The starting design was an antibody Fv modelled against a phage protein from Rhodobacterales. All structures and effects described here are the expectations of a structure prediction model, and real binding may differ.

Target sequence: MSAPAFEIERFGSQAVVIKDGIEVWGPGPIAQAENKLDTLERQARRKRRQCMTCSDQFMSEGAHHRMCAKCRSGASAIFDGAV

Starting design: VH: QVQLVQSGAEVKKPGSSVKVSCKASGGISKLRAASWVRQAPGQGLEWMGWIFSPSGLTNYAQKFQGRVIITADESSNTAYMELNSLKSEDTAVYYCAKIRNVYRKGDPGGGSGILEIWGQGTMVTVSS VL: DIVLTQTPLSLPVSLGDQASISCRSSQSLVYSNGNNNLHWYLQKPGQSPKLLIYKISNRASGVPDRFSGSGSGTDFTLKISRVEAEDLGVYFCSQADSYDRITFGAGTKLELK

Predicted complex (target, then binder):
């Protein structure tokens, strides 16, 4: 639910890509920043989608969620930490 | 919270130069872009220019072209504004501000010119 | 340069009044997708300006909902539904053009009658 906030900051023809307030790409041409942003958003969406089937296990960036073994349990219908 | 702390007040003679510093502190945020705005006593706000420090790109108001130099030092999270050939009309409070331009695909102007956080101001007095 | 004309230049009020401040641009601020880079700042006596409203109608963090912005094209308005003492000061509109250059209105002083 709470997706990472991706932004592009642009000044003239130059840009940086920001994730959650932190620069993760740039500086560079705006077209490249757009491509990078699109890639990051697709990657974030795909990882969340994998988690839809066993959400807790594949929602994150990697190994620490695999350690959880919460893969098949689906502990109660807790959505996005909405408690 | 990010704060912008500016260098202290200055008294200058006509024809000289002043260099005002603006350091971001009190947080983790990098000062990626800074804008400079001045306010003469009893007057309104006047934009001078901005710097986008990742690339070093600058943009200056036409009034200040040739007299203003805006620079940044990323390692110290500090922006600078230097104003040359000072005249009495340059007596003002000089503000730095964190400027944010949010770009959206298909909207080249995006959310531009947003001065989110302002420094405390630096009084520069130009008199003989 | 785009010129912003604010009216009135001085707005005397009583506490609890509704206040309305106008900002008119010399050129349309509408982009192809409808975004307008028109912002409002409040400078309280003895203080630096602070961001109040950005992109016409978005309140900055911590700004009470008694502040609202509206407008399009060349005509923009800031409204304060019920003036409080901490709202006194000078209000500036600003805009950024397609080159990210900024101009300000002359300011509107909100002051007690």
């Amino acid at each position: 639910m709470s997706a990472p906030a991706f932004e592009i900051e642009r000044f003239g023809s130059q840009a940086v890509v920001i994730k959650d307030g932190i620069e993760v790409w740039g500086p560079g041409p705006i077209a490249q920043a757009e491509n990078k942003l699109d890639t990051l958003e697709r990657q974030a969406r795909r990882k969340r989608r994998q988690c839809m089937t066993c959400s807790d296990q594949f929602m994150s960036e990697g190994a620490h969620h695999r350690m959880c073994a919460k893969c098949r349990s689906g502990a109660s219908a807790i959505f996005d930490g909405a408690v | 919270q990010v704060q912008l702390v500016q260098s202290g007040a200055e008294v200058k003679k006509p024809g000289s130069s002043v260099k005002v510093s603006c350091k971001a502190s009190g947080g983790i945020s990098k000062l990626r872009a800074a804008s400079w705005v001045r306010q003469a006593p009893g007057q309104g706000l006047e934009w001078m220019g901005w710097i986008f420090s990742p690339s070093g790109l600058t943009n200056y108001a036409q009034k200040f072209q040739g007299r203003v130099i805006i620079t940044a030092d990323e390692s110290s999270n500090t922006a600078y504004m230097e104003l040359n050939s000072l005249k009495s009309e340059d007596t003002a409070v000089y503000y730095c501000a964190k400027i944010r331009n949010v770009y959206r695909k298909g909207d080249p102007g995006g959310g531009s010119g947003i001065l989110e956080i302002w420094g405390q101001g630096t009084m520069v007095t130009v008199s003989s | 340069d785009i010129v912003l004309t604010q009216t009135p230049l001085s707005l005397p009020v009583s506490l609890g009044d509704q206040a309305s401040i106008s900002c008119r641009s010399s050129q349309s601020l509408v982009y192809s997708n409808g975004n307008n880079n028109l912002h409002w700042y409040l400078q309280k006596p003895g203080q630096s300006p602070k961001l109040l409203i950005y992109k016409i109608s978005n309140r900055a963090s911590g700004v009470p909902d008694r502040f609202s912005g509206s407008g399009s094209g060349t005509d923009f308005t800031l409204k304060i539904s019920r003036v409080e003492a901490e709202d006194l000061g000078v209000y500036f509109c600003s805009q950024a053009d397609s080159y990210d250059r900024i101009t300000f209105g002359a300011g509107t002083k909100l002051e007690l009658k």

Binder residues carry the prefix H: (heavy chain) or L: (light chain) and are numbered sequentially along each chain; unprefixed residues belong to the target.

CDR-H3 ran along a target strand, pairing backbone to backbone through H:N101 with R10 and H:Y103 with I8. H:A33, H:W50, H:F52 and H:I99 gathered around F11, while H:P54 and H:S55 lay against P27. Salt bridges joined H:R32 to E9, H:R100 to E7 and L:D100 to R10. Each variant was compared with its parent, the best design up to that point.

## Variant 1: both chains

The substitutions were H:F52→I, H:R100→N, H:Y103→H and L:D100→W. H:F52 had covered F11, Q14, A15 and V16, and H:Y103 had reached I8, R10, I30 and E34; the other two had bridged to E7 and R10. The variant ranked far lower, and the model could not place it reliably. Losing aromatic packing and charge pairs together was probably too much.

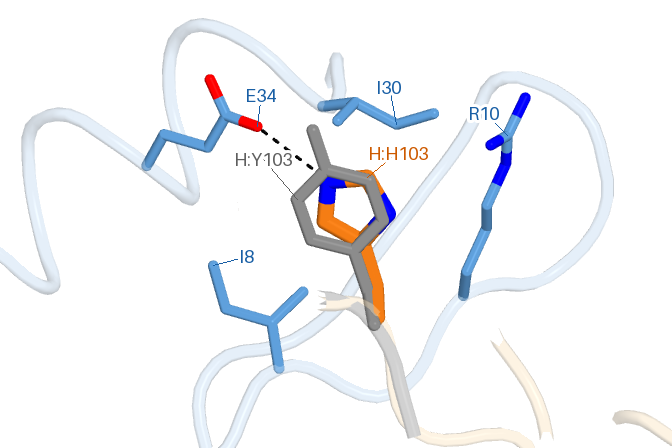
H:Y103→H beside I8, R10, I30 and E34, with the old side chain gray, the new one orange and target residues blue. In every panel, a dashed line is a polar contact in that particular model; some don't hold up in repeat predictions, and the text doesn't count them.

## Variant 2: CDR-H3 and CDR-L1

H:I99→L altered a residue resting on F11, while H:G113→A and L:Y31→D changed positions with no stable hold on the target. Computed binding went down. Leucine still met F11, the other new residues stayed unengaged, and H:N101 gained packing against R10. These contacts did not explain the decline.

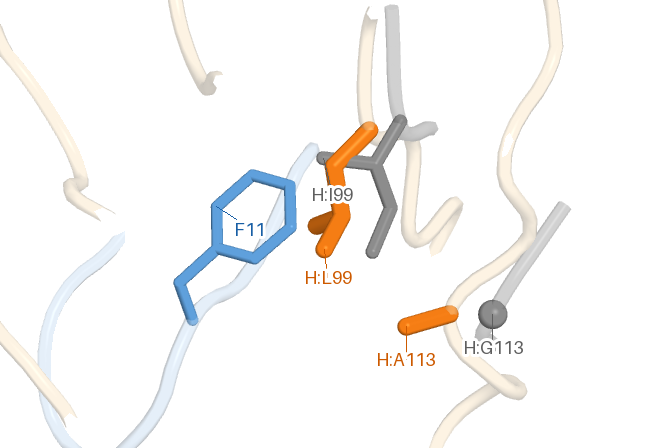
H:I99→L and H:G113→A, shown with F11.

## Variant 3: heavy position 113

H:G113→I alone put a branched side chain where glycine had made no lasting contact. It was expected to hurt binding. The isoleucine found no partner, and the salt bridge from L:D100 to R10 disappeared, suggesting an indirect disturbance of the neighbouring loops.

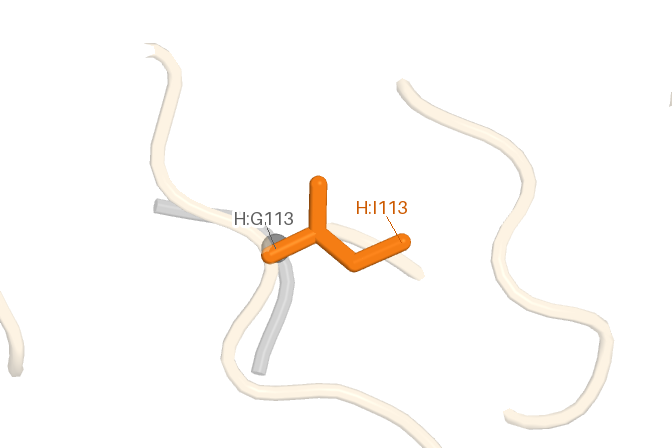
H:G113→I, with no target residue near enough to be drawn.

## Variant 4: CDR-H2 and CDR-H3

H:P54→S removed a ring lying on V16 and P27, H:R100→N removed the partner of E7, and H:Y103→L replaced the tyrosine spanning strand and helix. The result ranked far below the parent and had no dependable docking position. Leucine could not supply tyrosine's hydrogen bond to E34, but that was only one possible cause.

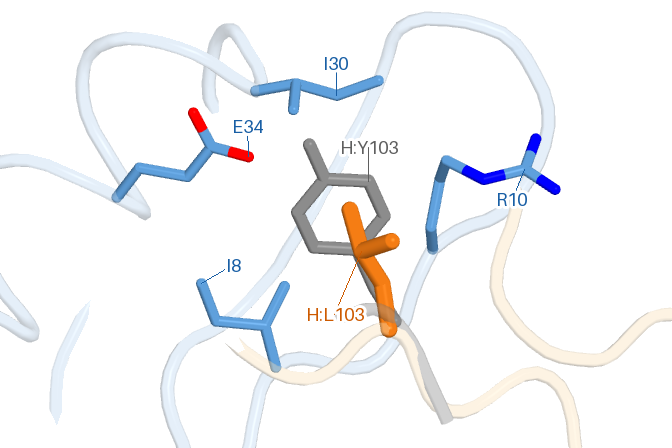
H:Y103→L with I8, R10, I30 and E34.

## Variant 5: all three heavy-chain loops

H:A33→E and H:F52→G changed residues packed against F11. They came with H:L57→R, at a site grazing F11 and G12, and H:P108→R, at one without steady contact. Computed binding fell sharply, and no trustworthy complex emerged. Removing a ring and adding a carboxylate plausibly spoiled the nonpolar surroundings of F11.

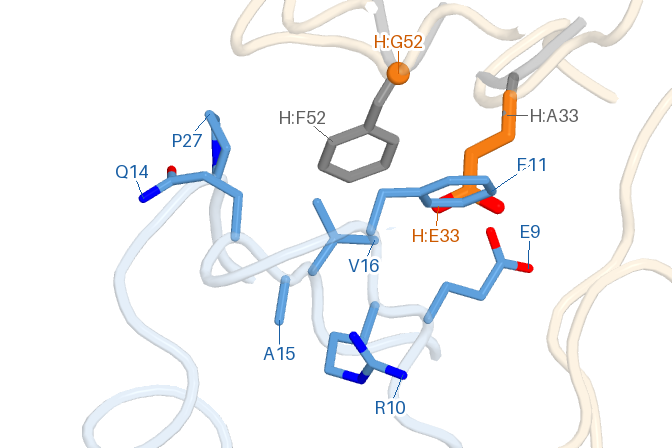
H:F52→G and H:A33→E, overlaid on the earlier design's pose, near E9, R10, F11, Q14, A15, V16 and P27.

## Variant 6: heavy positions 52, 55, 100 and 101

This variant combined H:F52→L, H:S55→E, H:R100→S and H:N101→D. Besides the contacts of H:F52 and H:R100 already described, H:S55 had touched Q14 and P27, and H:N101 had bonded to the R10 backbone and packed on F11. It ranked lower.

The binder shifted. H:D101 formed a salt bridge with R10 and H:E55 a hydrogen bond with S13, but H:L52 reached only F11, H:S100 let go of E7, and H:R32 traded E9 for E23. The new polar links apparently did not repay what was lost.

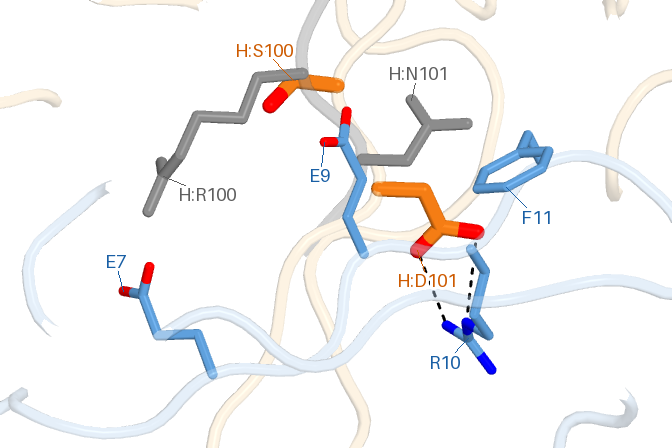
H:N101→D and H:R100→S with E7, E9, R10 and F11.

## Variant 7: CDR-H3 and CDR-L3

H:I99→L and H:G113→I returned, now with H:V102→R and L:S98→P. H:I99 had packed on F11 and H:V102 had only brushed E7 and I8; the other sites had no steady contact. Computed binding went up, and this variant became the parent.

H:R102 lay across E7 and E9 and formed a salt bridge with E9, while H:L99 and H:I113 both packed on F11. H:N101 gained a backbone hydrogen bond to E9, and H:K105 paired with D38. Meanwhile H:R100 lost its bridge to E7, and H:Y103 its packing on R10 and I30. Arginine suited this acidic strand, though no substitution could take sole credit. Since H:G113→I had ranked lower alone, its effect seemed to depend on context.

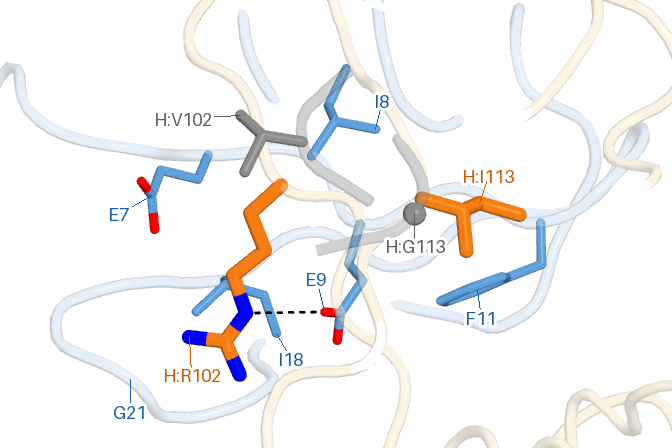
H:V102→R and H:G113→I among E7, I8, E9, F11, I18 and G21.

## Variant 8: heavy position 110

H:G110→K added a long, positive side chain at a CDR-H3 site with no stable target contact. The variant ranked higher and was carried forward. The lysine formed a salt bridge with E34 and a backbone hydrogen bond to R10, and the bond from H:Y103 to E34 reappeared. With nothing else changed, the gain belonged to this substitution, probably because it complemented the acidic helix.

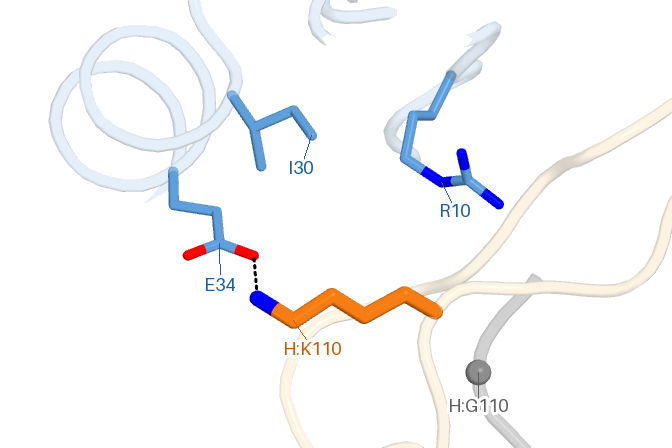
H:G110→K with R10, I30 and E34.

## Variant 9: heavy positions 54, 100 and 103

H:P54→M, H:R100→K and H:Y103→W were made together. The proline had rested on V16 and P27, the arginine now only skimmed the strand, and the tyrosine had held I8 and E34. The set was expected to hurt binding badly.

In a shifted pose, H:W103 kept the backbone pairing with I8 but lost E34, H:M54 moved from V16 to F11, and H:K100 made no steady contact. H:A33 and H:W50 came away from F11. The larger side chains at 54 and 103 may have pushed the binder out of position.

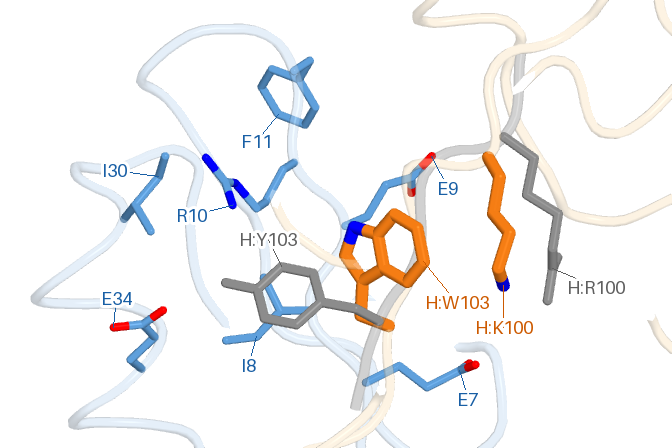
H:Y103→W and H:R100→K with the strand from E7 to F11 and helix residues I30 and E34.

## Variant 10: heavy positions 112 and 115, light position 99

H:S112→G, H:L115→A and L:Y99→N each shrank a residue that had no lasting contact with the target. The combination was expected to help binding, and it became the new parent. None of the new residues engaged the target either. H:R102 gained packing on I18, while H:K110 lost its backbone bond to R10. The loops may have settled more easily, but the contacts gave no clear explanation.

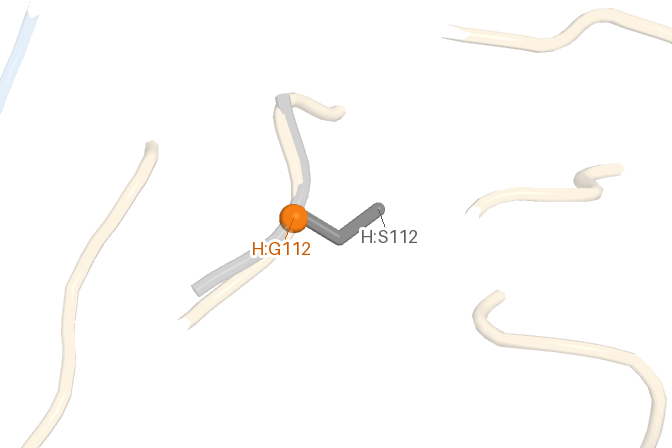
H:S112→G, with no target residue close enough to be shown.

## Variant 11: heavy positions 55, 101, 102 and 110

H:S55→D changed the neighbour of Q14 and P27, and H:N101→R the residue bonded along the strand. H:R102→S and H:K110→H replaced the partners of E7 and E9, and of E34, respectively. Computed binding dropped steeply, with no reliable placement on the target. Weaker charge pairing with both strand and helix was a likely contributor.

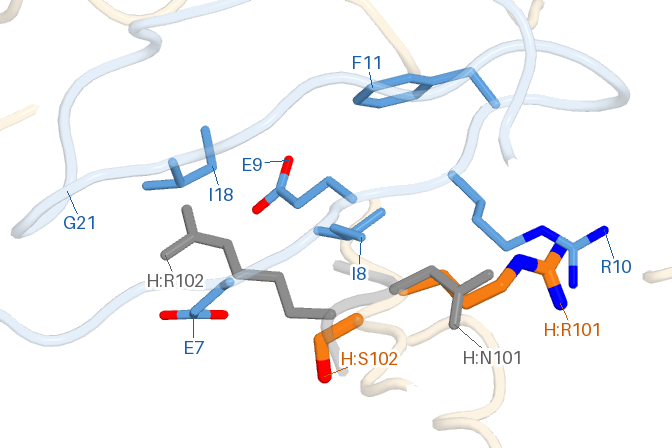
H:N101→R and H:R102→S with the strand from E7 to F11, plus I18 and G21.

## Variant 12: three arginines and a phenylalanine

The substitutions were H:R32→V, H:F52→V, H:R100→P and H:R102→Q. H:R32 by now bridged E9 and E23 and touched I18 and G21. H:F52 covered the patch from F11 to V16, H:R100 was loosely engaged, and H:R102 held E7 and E9. This variant ranked far lower, and its docking was uncertain. It had given up both partners of E9 along with the aromatic ring, while proline may have distorted the paired backbone.

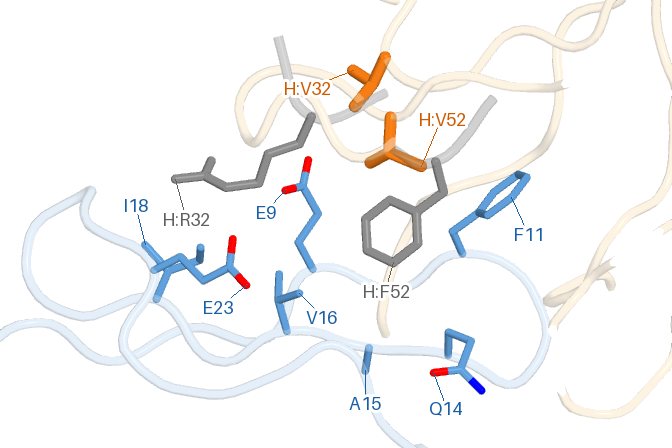
H:F52→V and H:R32→V with E9, F11, Q14, A15, V16, I18 and E23.

## Variant 13: CDR-H1 and CDR-H2

H:R32→Y and H:F52→I again replaced the partner of E9 and E23 and the ring beside F11. H:L57→G removed a side chain lightly touching the stretch from F11 to Q14. A large fall in computed binding followed.

The binder moved: H:Y32 packed on F11 and V16 and hydrogen-bonded to E23, H:I52 retained only F11, and H:G57 was unengaged. H:A33 and H:W50 lost F11, and H:P54 lost V16. Tyrosine seemingly could not stand in for the combined charge and packing of the original pair.

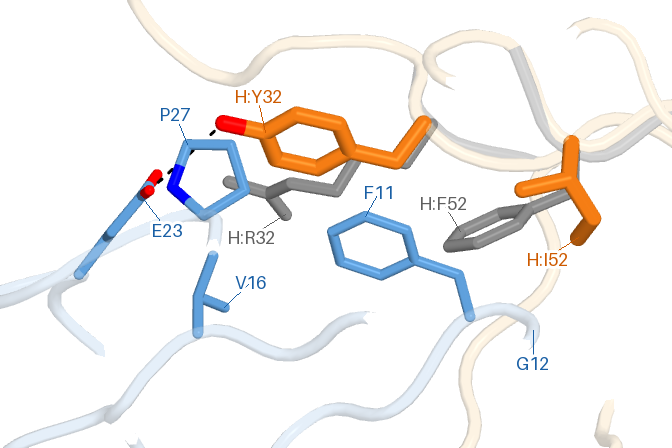
H:R32→Y and H:F52→I, with the old binder overlaid on the new pose, near F11, G12, V16, E23 and P27.

## Variant 14: heavy position 100

H:R100→K was made alone, at a site only glancing off E7, E9 and F11. The ranking was essentially unchanged, and the parent was kept. Lysine brushed E9 and F11 just as lightly, consistent with a peripheral position that accepted either positive residue. This pointed to the other substitutions as the source of the loss in variant 9.

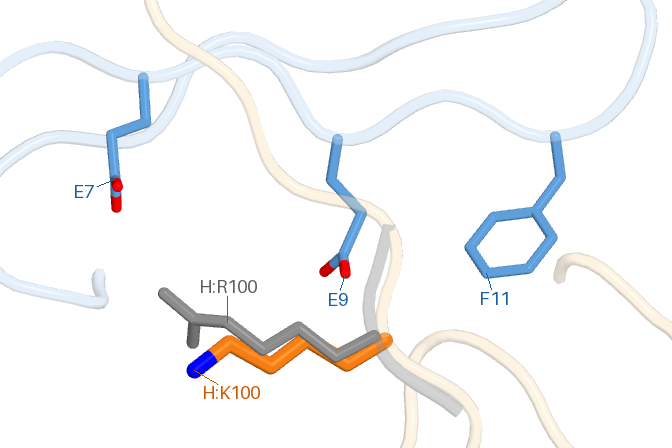
H:R100→K with E7, E9 and F11.

## Variant 15: CDR-H1 and CDR-H3

H:R32→Y, H:R100→Y and H:R104→Y were combined with H:N101→E. H:R32 had bridged E9 and E23, and H:N101 had bonded along the strand; H:R100 and H:R104 had only skimmed E7 and its neighbours. The variant ranked much lower and could not be positioned with confidence. Stripping positive charge and adding a carboxylate probably made a poor match for this acidic surface.

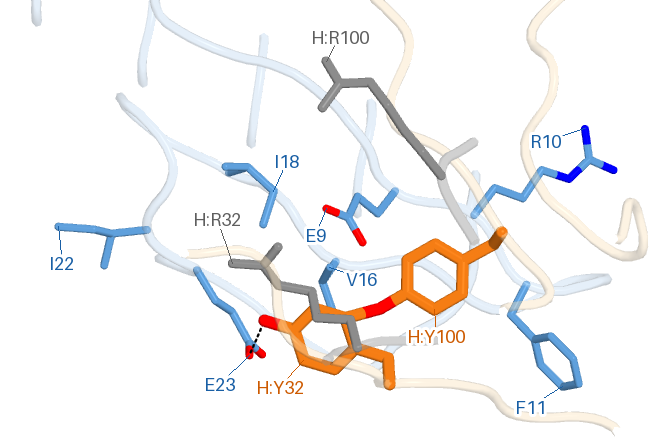
H:R32→Y and H:R100→Y with E9, R10, F11, V16, I18, I22 and E23.

## Variant 16: heavy position 52

H:F52→E alone exchanged the ring on F11, Q14, A15 and V16 for a carboxylate. Computed binding went down sharply. The glutamate still touched F11 and hydrogen-bonded to the G12 backbone, but the pose shifted and H:R32 lost E9, I18 and G21. The ring thus appeared to hold the binder in register, which fitted the poorer ranking of every variant with a smaller nonpolar residue here.

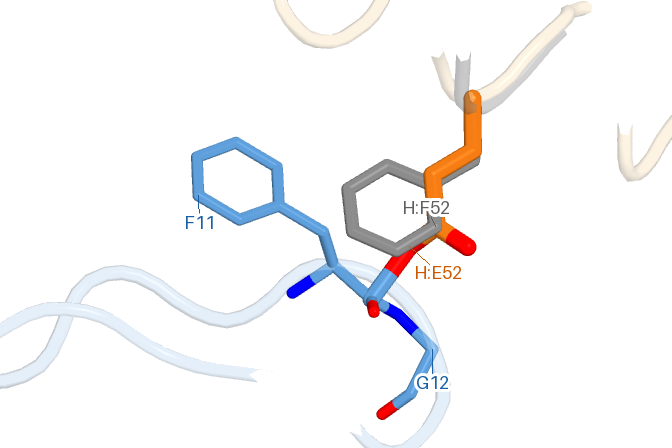
H:F52→E, with the old binder overlaid on the new pose, beside F11 and G12.

## The resulting design

The best design was variant 10, which carried H:I99→L, H:V102→R, H:G110→K, H:S112→G, H:G113→I, H:L115→A, L:S98→P and L:Y99→N. It ranked far higher than the start, although its predicted interface was only moderately confident.

Final design: VH: QVQLVQSGAEVKKPGSSVKVSCKASGGISKLRAASWVRQAPGQGLEWMGWIFSPSGLTNYAQKFQGRVIITADESSNTAYMELNSLKSEDTAVYYCAKLRNRYRKGDPGKGGIIAEIWGQGTMVTVSS VL: DIVLTQTPLSLPVSLGDQASISCRSSQSLVYSNGNNNLHWYLQKPGQSPKLLIYKISNRASGVPDRFSGSGSGTDFTLKISRVEAEDLGVYFCSQADPNDRITFGAGTKLELK

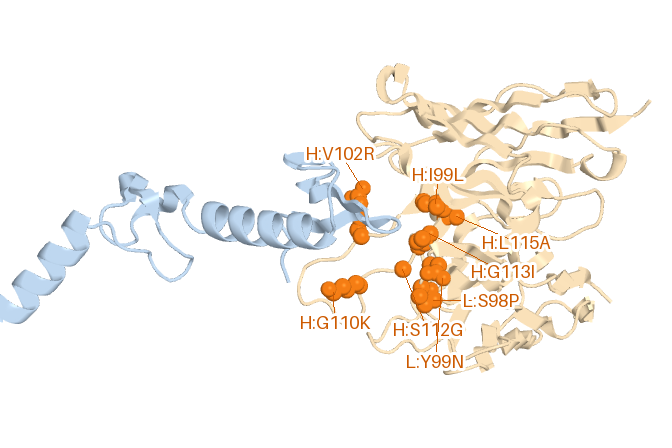
The whole final complex, with the target pale blue, the binder pale orange and side chains differing from the start as orange spheres.

The predictions favored a nonpolar enclosure for F11, formed by H:A33, H:W50, H:L99, H:I113 and the aromatic H:F52, with compact H:P54 and H:S55 alongside. They favored CDR-H3 paired with the target strand through H:N101 and H:Y103, whose hydroxyl also reached E34. Around this core they favored long, positive side chains: H:R32 for E9 and E23, H:R102 for E7 and E9, H:K105 for D38 and H:K110 for E34. The basic R10 was met by the acidic L:D100.

The clearest thing to avoid was an acid in place of H:F52. Variants that replaced H:R32, H:P54, H:N101, H:R102 or H:Y103 also ranked lower, though always with other substitutions present. Overall, the predictions favored keeping the F11 enclosure and strand pairing intact, and adding positive charge where a little-used loop position faced a target carboxylate.